# Shaping a nanobody against a glutaredoxin

The surface this nanobody covered on glutaredoxin from Flavonifractor plautii was mostly loop: a glycine-rich stretch with exposed backbone, flanked by the ends of helices and the protein's C-terminal tail. All structures and binding outcomes here were computed, not measured.

Target sequence: MAIKVYGSNICPGTMRFVSILTAHGIMPQFINVTGSIDHLKEFITFRDTSPLYDGMRGSGAIGFPLVQLEDGTYTRDVNTVLAGLGIDEKMEFSK

Starting nanobody: EVQLVESGGGLVQAGGSLRLSCVASGITLSSTTIAWYRQPPGNERDWVATISGGGTKYADSVKGRFTVSRDNAKNTLYLQMNSLEPEDTATYYCWDDDWYIWGQGTLVTVSS

This is the structural model for those sequences.
Amino acid sequence: MAIKVYGSNICPGTMRFVSILTAHGIMPQFINVTGSIDHLKEFITFRDTSPLYDGMRGSGAIGFPLVQLEDGTYTRDVNTVLAGLGIDEKMEFSK
Amino acid sequence: EVQLVESGGGLVQAGGSLRLSCVASGITLSSTTIAWYRQPPGNERDWVATISGGGTKYADSVKGRFTVSRDNAKNTLYLQMNSLEPEDTATYYCWDDDWYIWGQGTLVTVSS
């Protein structure tokens, strides 16, 4: 079962994360929220109630990417996902 | 390379003011959603304020005391903090929601 990545093809954070995964041979199922009304509704429904978005709802931020791991759990912490896959590259600022 | 760098933190007495800066490189701040967060010692990171194309938003705990603004010519986000209280003591971070990137933080200590 593949890792699912909810995000947008016009969101640079989403595409950077997907690029890191694919560069390390991990092929996620990319759920492009801005390419499908059904995917948009799915994301918004999750975002409306999930504790992962506490403090973010009402701030004007979207909160991409959202990752569903193979065990079905959700996380927004992409660096923990990368570490769990044995990838030592991180989504941090470059020095 | 994409980078956010905060500065302007320091020690200030209660009732005082500080202005924090977040300078971006590799991205254009005027076209993103960008925010200030803070992490008090021993606590989780809390949302402070956001600026986006739709305007500004503030956490209730800072409304009327803090003002977020953006200087597009300098590609810099500002946080003007007035009437500082000891509970404002924290490491302050800027966050770009579109690029999924944090700065390294700047420490603000408010003494009584």

Numbering runs sequentially along each chain, not by an antibody scheme. In the starting model, the binder's CDR3 reached from the target's Pro12 and Gly13 across Ala61, Ile62, Gly63 and Pro65 to Phe93, while CDR1 met Ala61 and CDR2 met Ser59. Every edit below was made in the binder.

1. Let's begin with Tyr100Asp in CDR3, which left predicted binding about the same. The tyrosine had packed against the target's Pro65, Val78 and Met91 and hydrogen-bonded to the backbone of Arg76 and Val78. Aspartate only grazed this area, while the binder's Trp95 picked up the target's Met56. Losing so much at no apparent cost suggested that the tyrosine was dispensable. The starting design stayed in place.

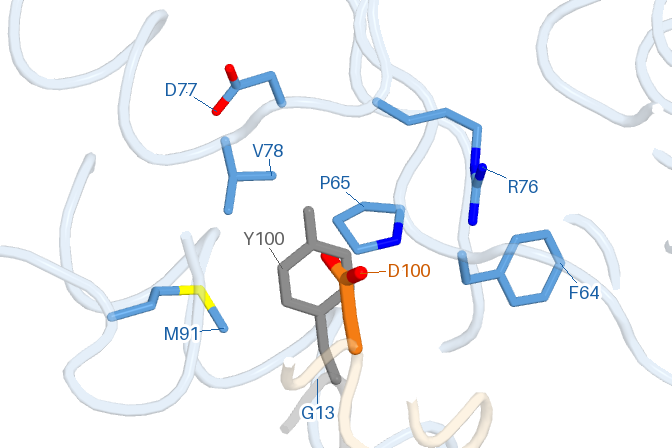
Tyr100Asp beside the target's Pro65, Arg76, Val78 and Met91, with the old side chain gray, the new one orange and target residues blue. In every panel, a dashed line is a polar contact in that particular model; the text counts only contacts that most of the models share.

2. The Asp97Thr/Ile101Arg mutant, changed twice in CDR3, was predicted to engage the target far more weakly than the starting design. Asp97 had rested on the target's Ala61 and hydrogen-bonded to the backbone of Ile62 and Gly63, and Ile101 had lain against Phe93. The mutant had no reliable bound model, and either edit could have been responsible.

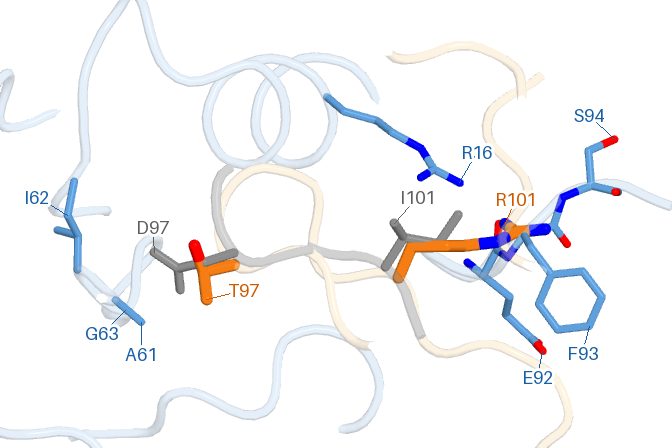
Asp97Thr/Ile101Arg laid onto the earlier design's pose, near the target's Ala61, Ile62, Gly63 and Phe93.

3. Next came Asp97Tyr/Tyr100Ile, which hurt predicted binding badly. No dependable pose emerged. A bulky ring may fit poorly where Asp97 met the target's backbone, but isoleucine also lacks the hydrogen-bonding group of Tyr100, and the two effects could not be separated.

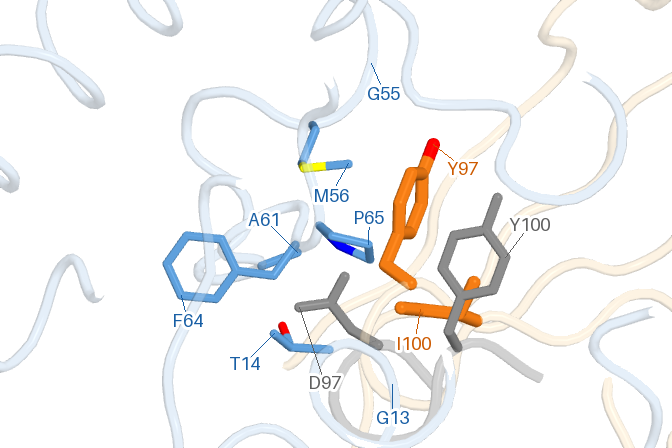
Asp97Tyr/Tyr100Ile with the target's Gly13, Met56, Ala61, Phe64 and Pro65.

4. After Thr50Val/Tyr100Arg, predicted binding was reduced, and the binder's placement was uncertain. Valine removed the CDR2 hydroxyl that had bonded to the backbone of the target's Ser59, while arginine brought a positive charge to a position near the target's Arg76. Either could have mattered.

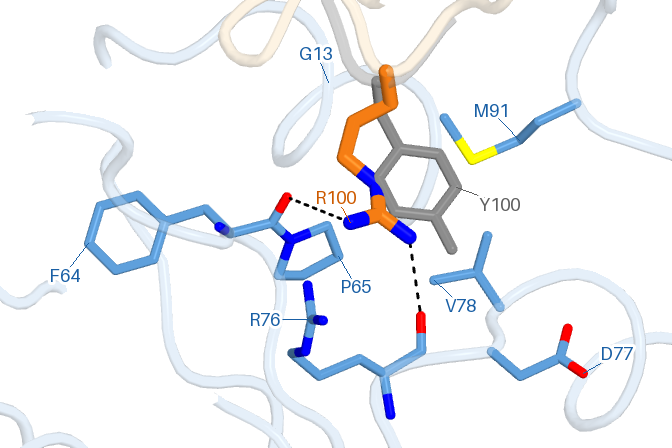
Tyr100Arg near the target's Pro65, Arg76, Asp77 and Val78.

5. Thr33Val/Tyr100Phe weakened predicted binding sharply. Thr33, in CDR1, had touched the target's Ala61, and Tyr100 had bonded to the backbone of Arg76 and Val78. Each edit took away a hydroxyl while roughly preserving shape, yet the complex could no longer be modelled with confidence. The contacts did not reveal why the loss was so large.

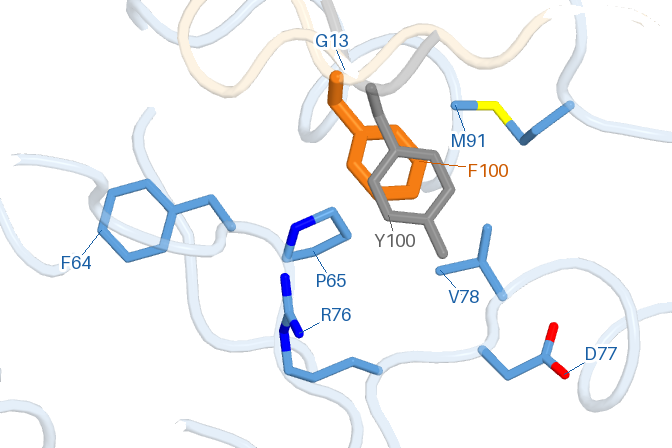
Tyr100Phe near the target's Pro65, Arg76, Val78 and Met91.

6. Thr50Phe, in CDR2, made the nanobody a better predicted binder. Threonine had reached only the target's Ser59. The ring gave up that hydrogen bond but spread across Gly55, Met56, Ser59 and Ala61, probably because small residues leave room for a flat side chain to lie close. The binder's Trp95 also gained Met56, Trp99 formed a backbone hydrogen bond to Arg16, and Glu1 reached the target's Lys95. This became the best design so far.

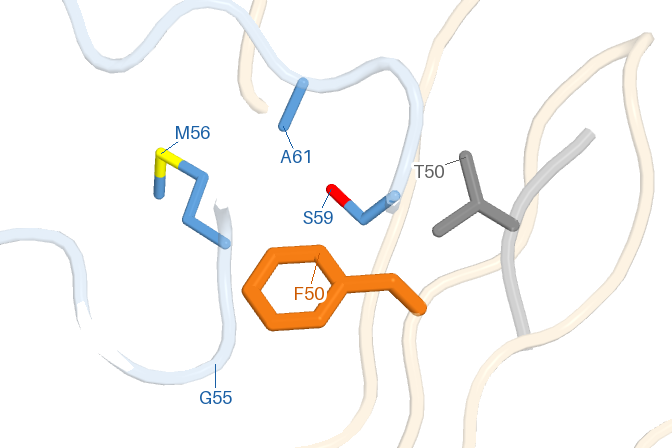
Thr50Phe against the target's Gly55, Met56, Ser59 and Ala61.

7. Consider Ile101Phe, which lowered predicted binding relative to the Phe50 design. Isoleucine had touched the target's Phe93 and Ser94, whereas phenylalanine touched Arg16, Glu92 and Phe93. The binder's Trp99 lost its packing against Arg16 and Glu1 lost Lys95, so the larger ring may have gained its contacts at its neighbors' expense.

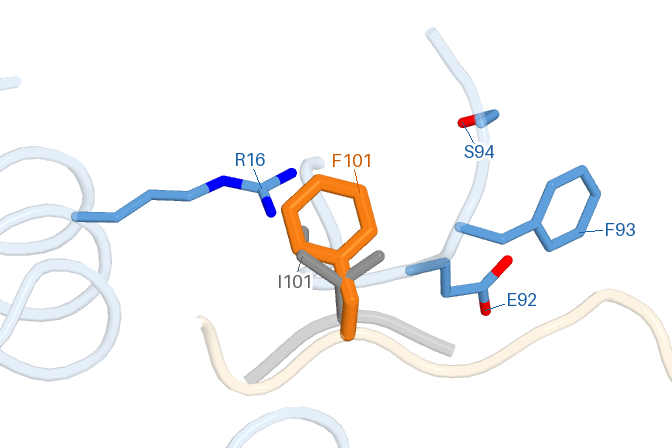
Ile101Phe among the target's Arg16, Glu92, Phe93 and Ser94.

8. The Phe50Leu mutant was expected to hold the target less strongly than the best design so far. Leucine kept Ser59 but no longer reached the target's Gly55, Met56 or Ala61. Being hydrophobic was apparently not enough without the breadth of a ring.

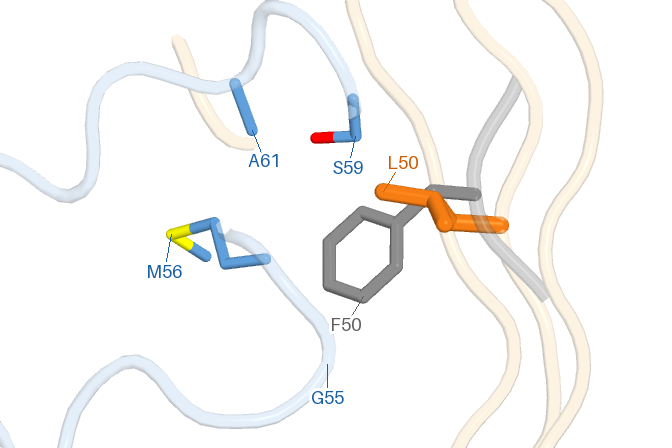
Phe50Leu facing the target's Gly55, Met56, Ser59 and Ala61.

9. Binding was modelled for Asp97Leu/Tyr100Phe, and it fell steeply, with no trustworthy pose. Neither new side chain could make the hydrogen bonds its predecessor had made, to the target's Ile62 and Gly63 from position 97 or to Arg76 and Val78 from position 100. The pairing left each edit's share unknown.

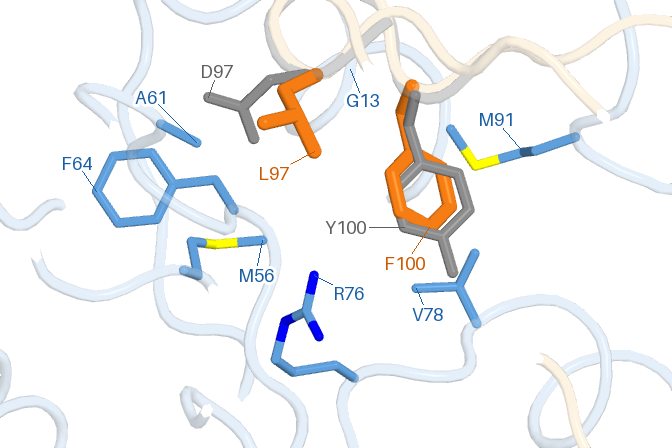
Asp97Leu/Tyr100Phe laid onto the earlier design's pose, near the target's Ala61, Phe64, Arg76 and Val78.

10. With Phe50Arg, predicted binding dropped a long way. The ring that had covered the target's Gly55, Met56, Ser59 and Ala61 was gone, and the binder found no convincing placement. Those residues are uncharged, so they presumably offered little compensation for burying an arginine.

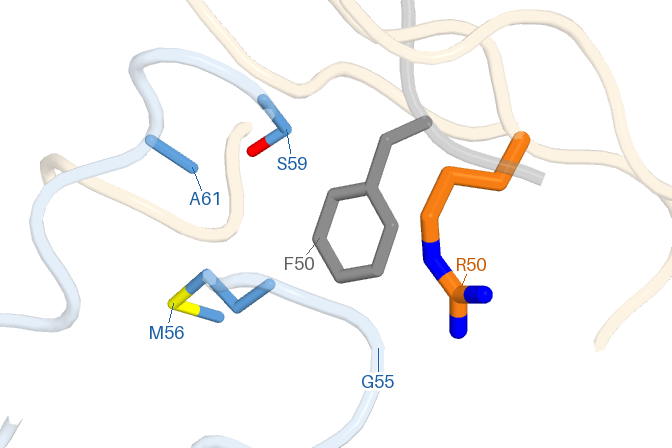
Phe50Arg near the target's Gly55, Met56, Ser59 and Ala61.

11. Asp97Gln greatly weakened predicted binding. Aspartate had bonded to the backbone of the target's Ile62 and Gly63, but the longer, neutral glutamine touched Gly63 and bonded to Phe64 instead. The binder's Phe50 lost Ser59 and Ala61, Trp99 lost its packing on Arg16, and new contacts with the target's tail did not compensate. A short carboxylate suits exposed backbone NH groups, and here it seemed to hold the rest of the interface in register.

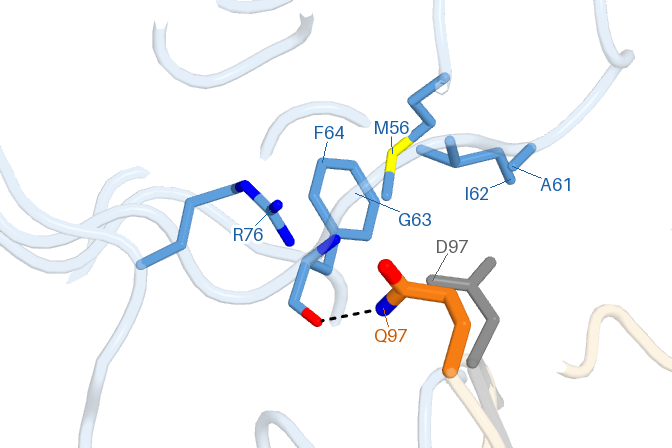
Asp97Gln along the target's Ala61, Ile62, Gly63 and Phe64.

12. Tyr100Asp, now made alongside Phe50, gave a better predicted binder. Of the tyrosine's partners on the target, aspartate kept only Pro65. The binder's Trp95 gained Ala61, while Trp99 lost its hydrogen bond to Arg16 and Ile101 lost Phe93. Perhaps the smaller residue let the binder settle onto the glycine-rich loop, a benefit absent when position 50 was threonine. The Phe50, Asp100 mutant became the best design so far.

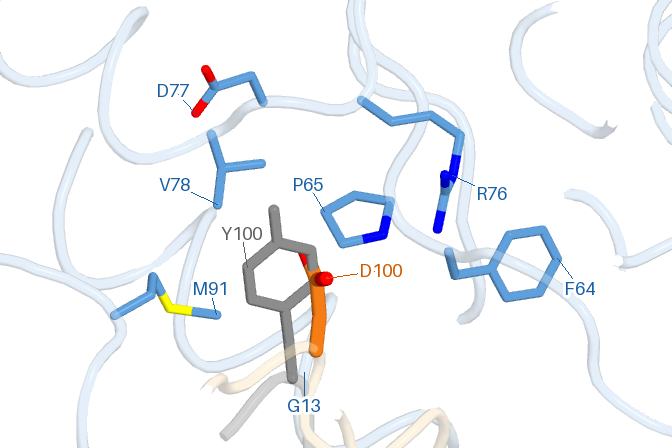
Tyr100Asp with the target's Phe64, Pro65, Arg76, Val78 and Met91.

13. Now take Thr33Ala, which made little difference to predicted binding. In this background, threonine had packed on the target's Gly60 and Ala61 and hydrogen-bonded to the Gly60 backbone. Alanine kept only Ala61, suggesting that the bond was worth little overall. The edit was not kept at this step.

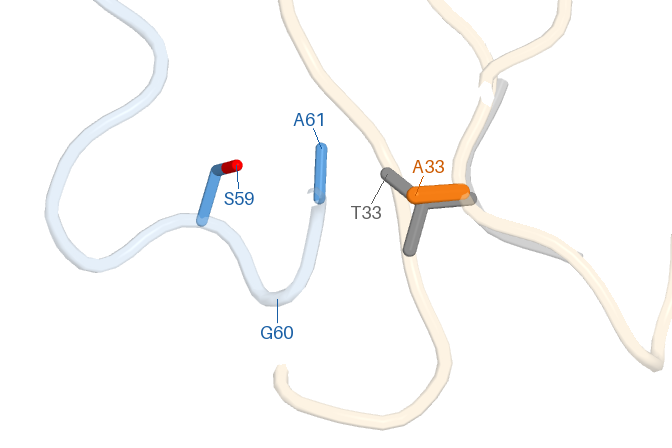
Thr33Ala next to the target's Ser59, Gly60 and Ala61.

14. The Thr33Ala/Gly54Ser mutant was predicted to engage the target more strongly than the best design so far, and replaced it. Ala33 again touched only the target's Ala61. In CDR2, Gly54 had made no lasting contact, and serine merely brushed Ser59 and Gly60. Farther away, the binder's Val2 and Trp99 gained Phe93. Since Thr33Ala alone was neutral, the gain pointed to serine or to the combination, possibly through a less flexible CDR2.

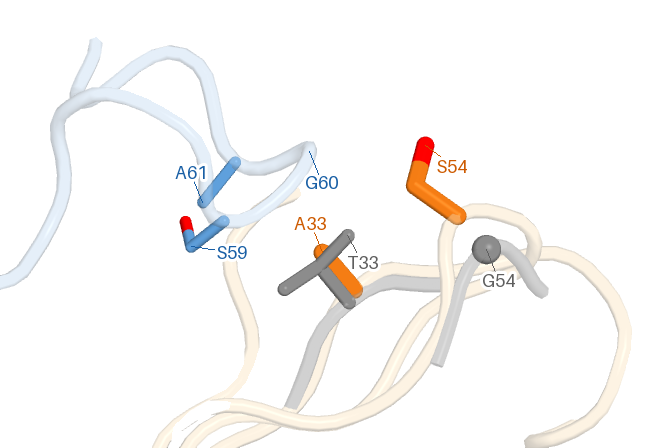
Thr33Ala/Gly54Ser beside the target's Ser59, Gly60 and Ala61.

15. Asp97Ser was evaluated next, and it severely hurt predicted binding. Aspartate had packed on the target's Ala61 and Ile62 while bonding to the backbone of Ile62 and Gly63, and with serine no reliable pose remained. As glutamine had also fared poorly, polarity alone seemed unable to replace aspartate's reach and charge.

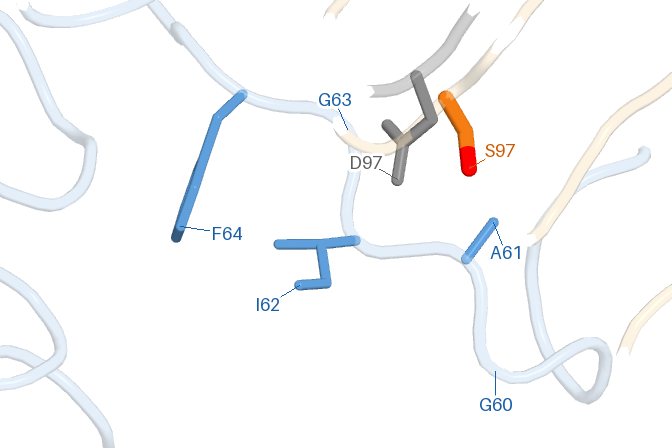
Asp97Ser near the target's Ala61, Ile62, Gly63 and Phe64.

16. Following Asp100Gly, predicted binding was much reduced. Aspartate had rested on the target's Pro65, which glycine scarcely touched. The binder's Ser52, Trp95 and Asp98 lost their contacts with Ser59, Ala61 and Gly13, respectively. Its Tyr37 and Arg45 found the target's Arg76 and Asp77, while Glu1 came near the like-charged Glu92. Glycine may have loosened CDR3 and let the binder shift.

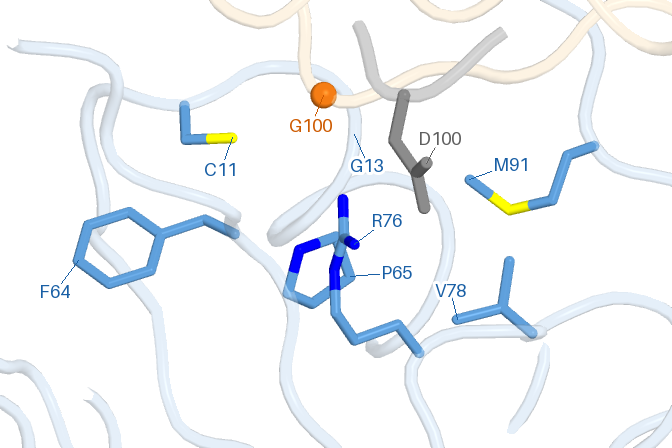
Asp100Gly near the target's Cys11, Gly13, Phe64 and Pro65.

17. Trp95Leu, in CDR3, cut predicted binding drastically and left the pose unresolved. Tryptophan had covered the target's Met56 and Ala61, both shared with the binder's Phe50. Leucine was probably too small to fill that space.

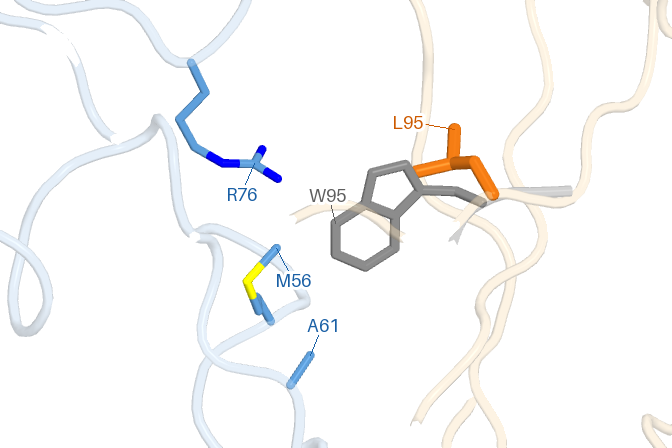
Trp95Leu laid onto the earlier design's pose, near the target's Met56, Ala61 and Arg76.

18. Asp100Tyr made the nanobody a far worse predicted binder. The restored tyrosine added the target's Val78 and Met91 to Pro65 and regained its hydrogen bonds to Arg76 and Val78, and the binder's Arg45 formed a salt bridge with Glu92. But Trp95 lost Ala61, Asp97 lost its packing on Ile62, and Val2 lost Phe93. A close fit on the central loop apparently mattered more than the tyrosine's own contacts.

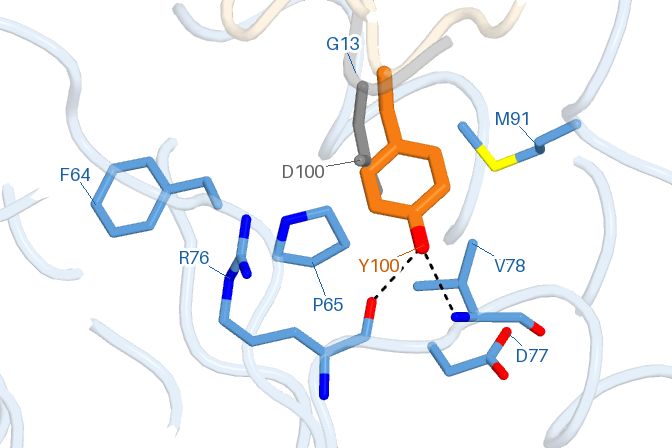
Asp100Tyr with the target's Pro65, Arg76, Val78 and Met91.

The best design overall was mutant 14, carrying Thr33Ala/Thr50Phe/Gly54Ser/Tyr100Asp. It had a confidently modelled interface and far better predicted binding than the starting nanobody.

Final sequence: EVQLVESGGGLVQAGGSLRLSCVASGITLSSTAIAWYRQPPGNERDWVAFISGSGTKYADSVKGRFTVSRDNAKNTLYLQMNSLEPEDTATYYCWDDDWDIWGQGTLVTVSS

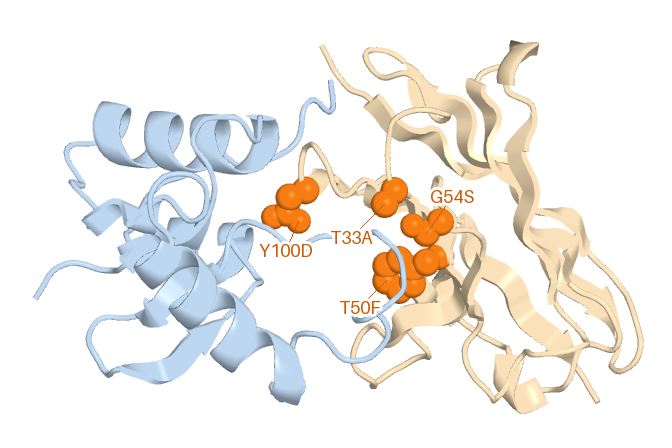
The final complex, with the target pale blue, the binder pale orange and the side chains that differ from the start as orange spheres.

For this target, the predictions favor a close fit along the loop from Gly55 to Gly63. They favor broad aromatics in the binder, Phe50 and Trp95, over the target's Met56 and Ala61, and Asp97 against the backbone of Ile62 and Gly63. With Phe50 present, position 100 does best as aspartate resting on Pro65. At the edges, they favor Ala33 paired with Ser54, and Ile101 beside the target's Phe93. They argue against leucine at 50 or 95, arginine at 50, phenylalanine at 101, glycine or a restored tyrosine at 100, and every replacement tried for Asp97.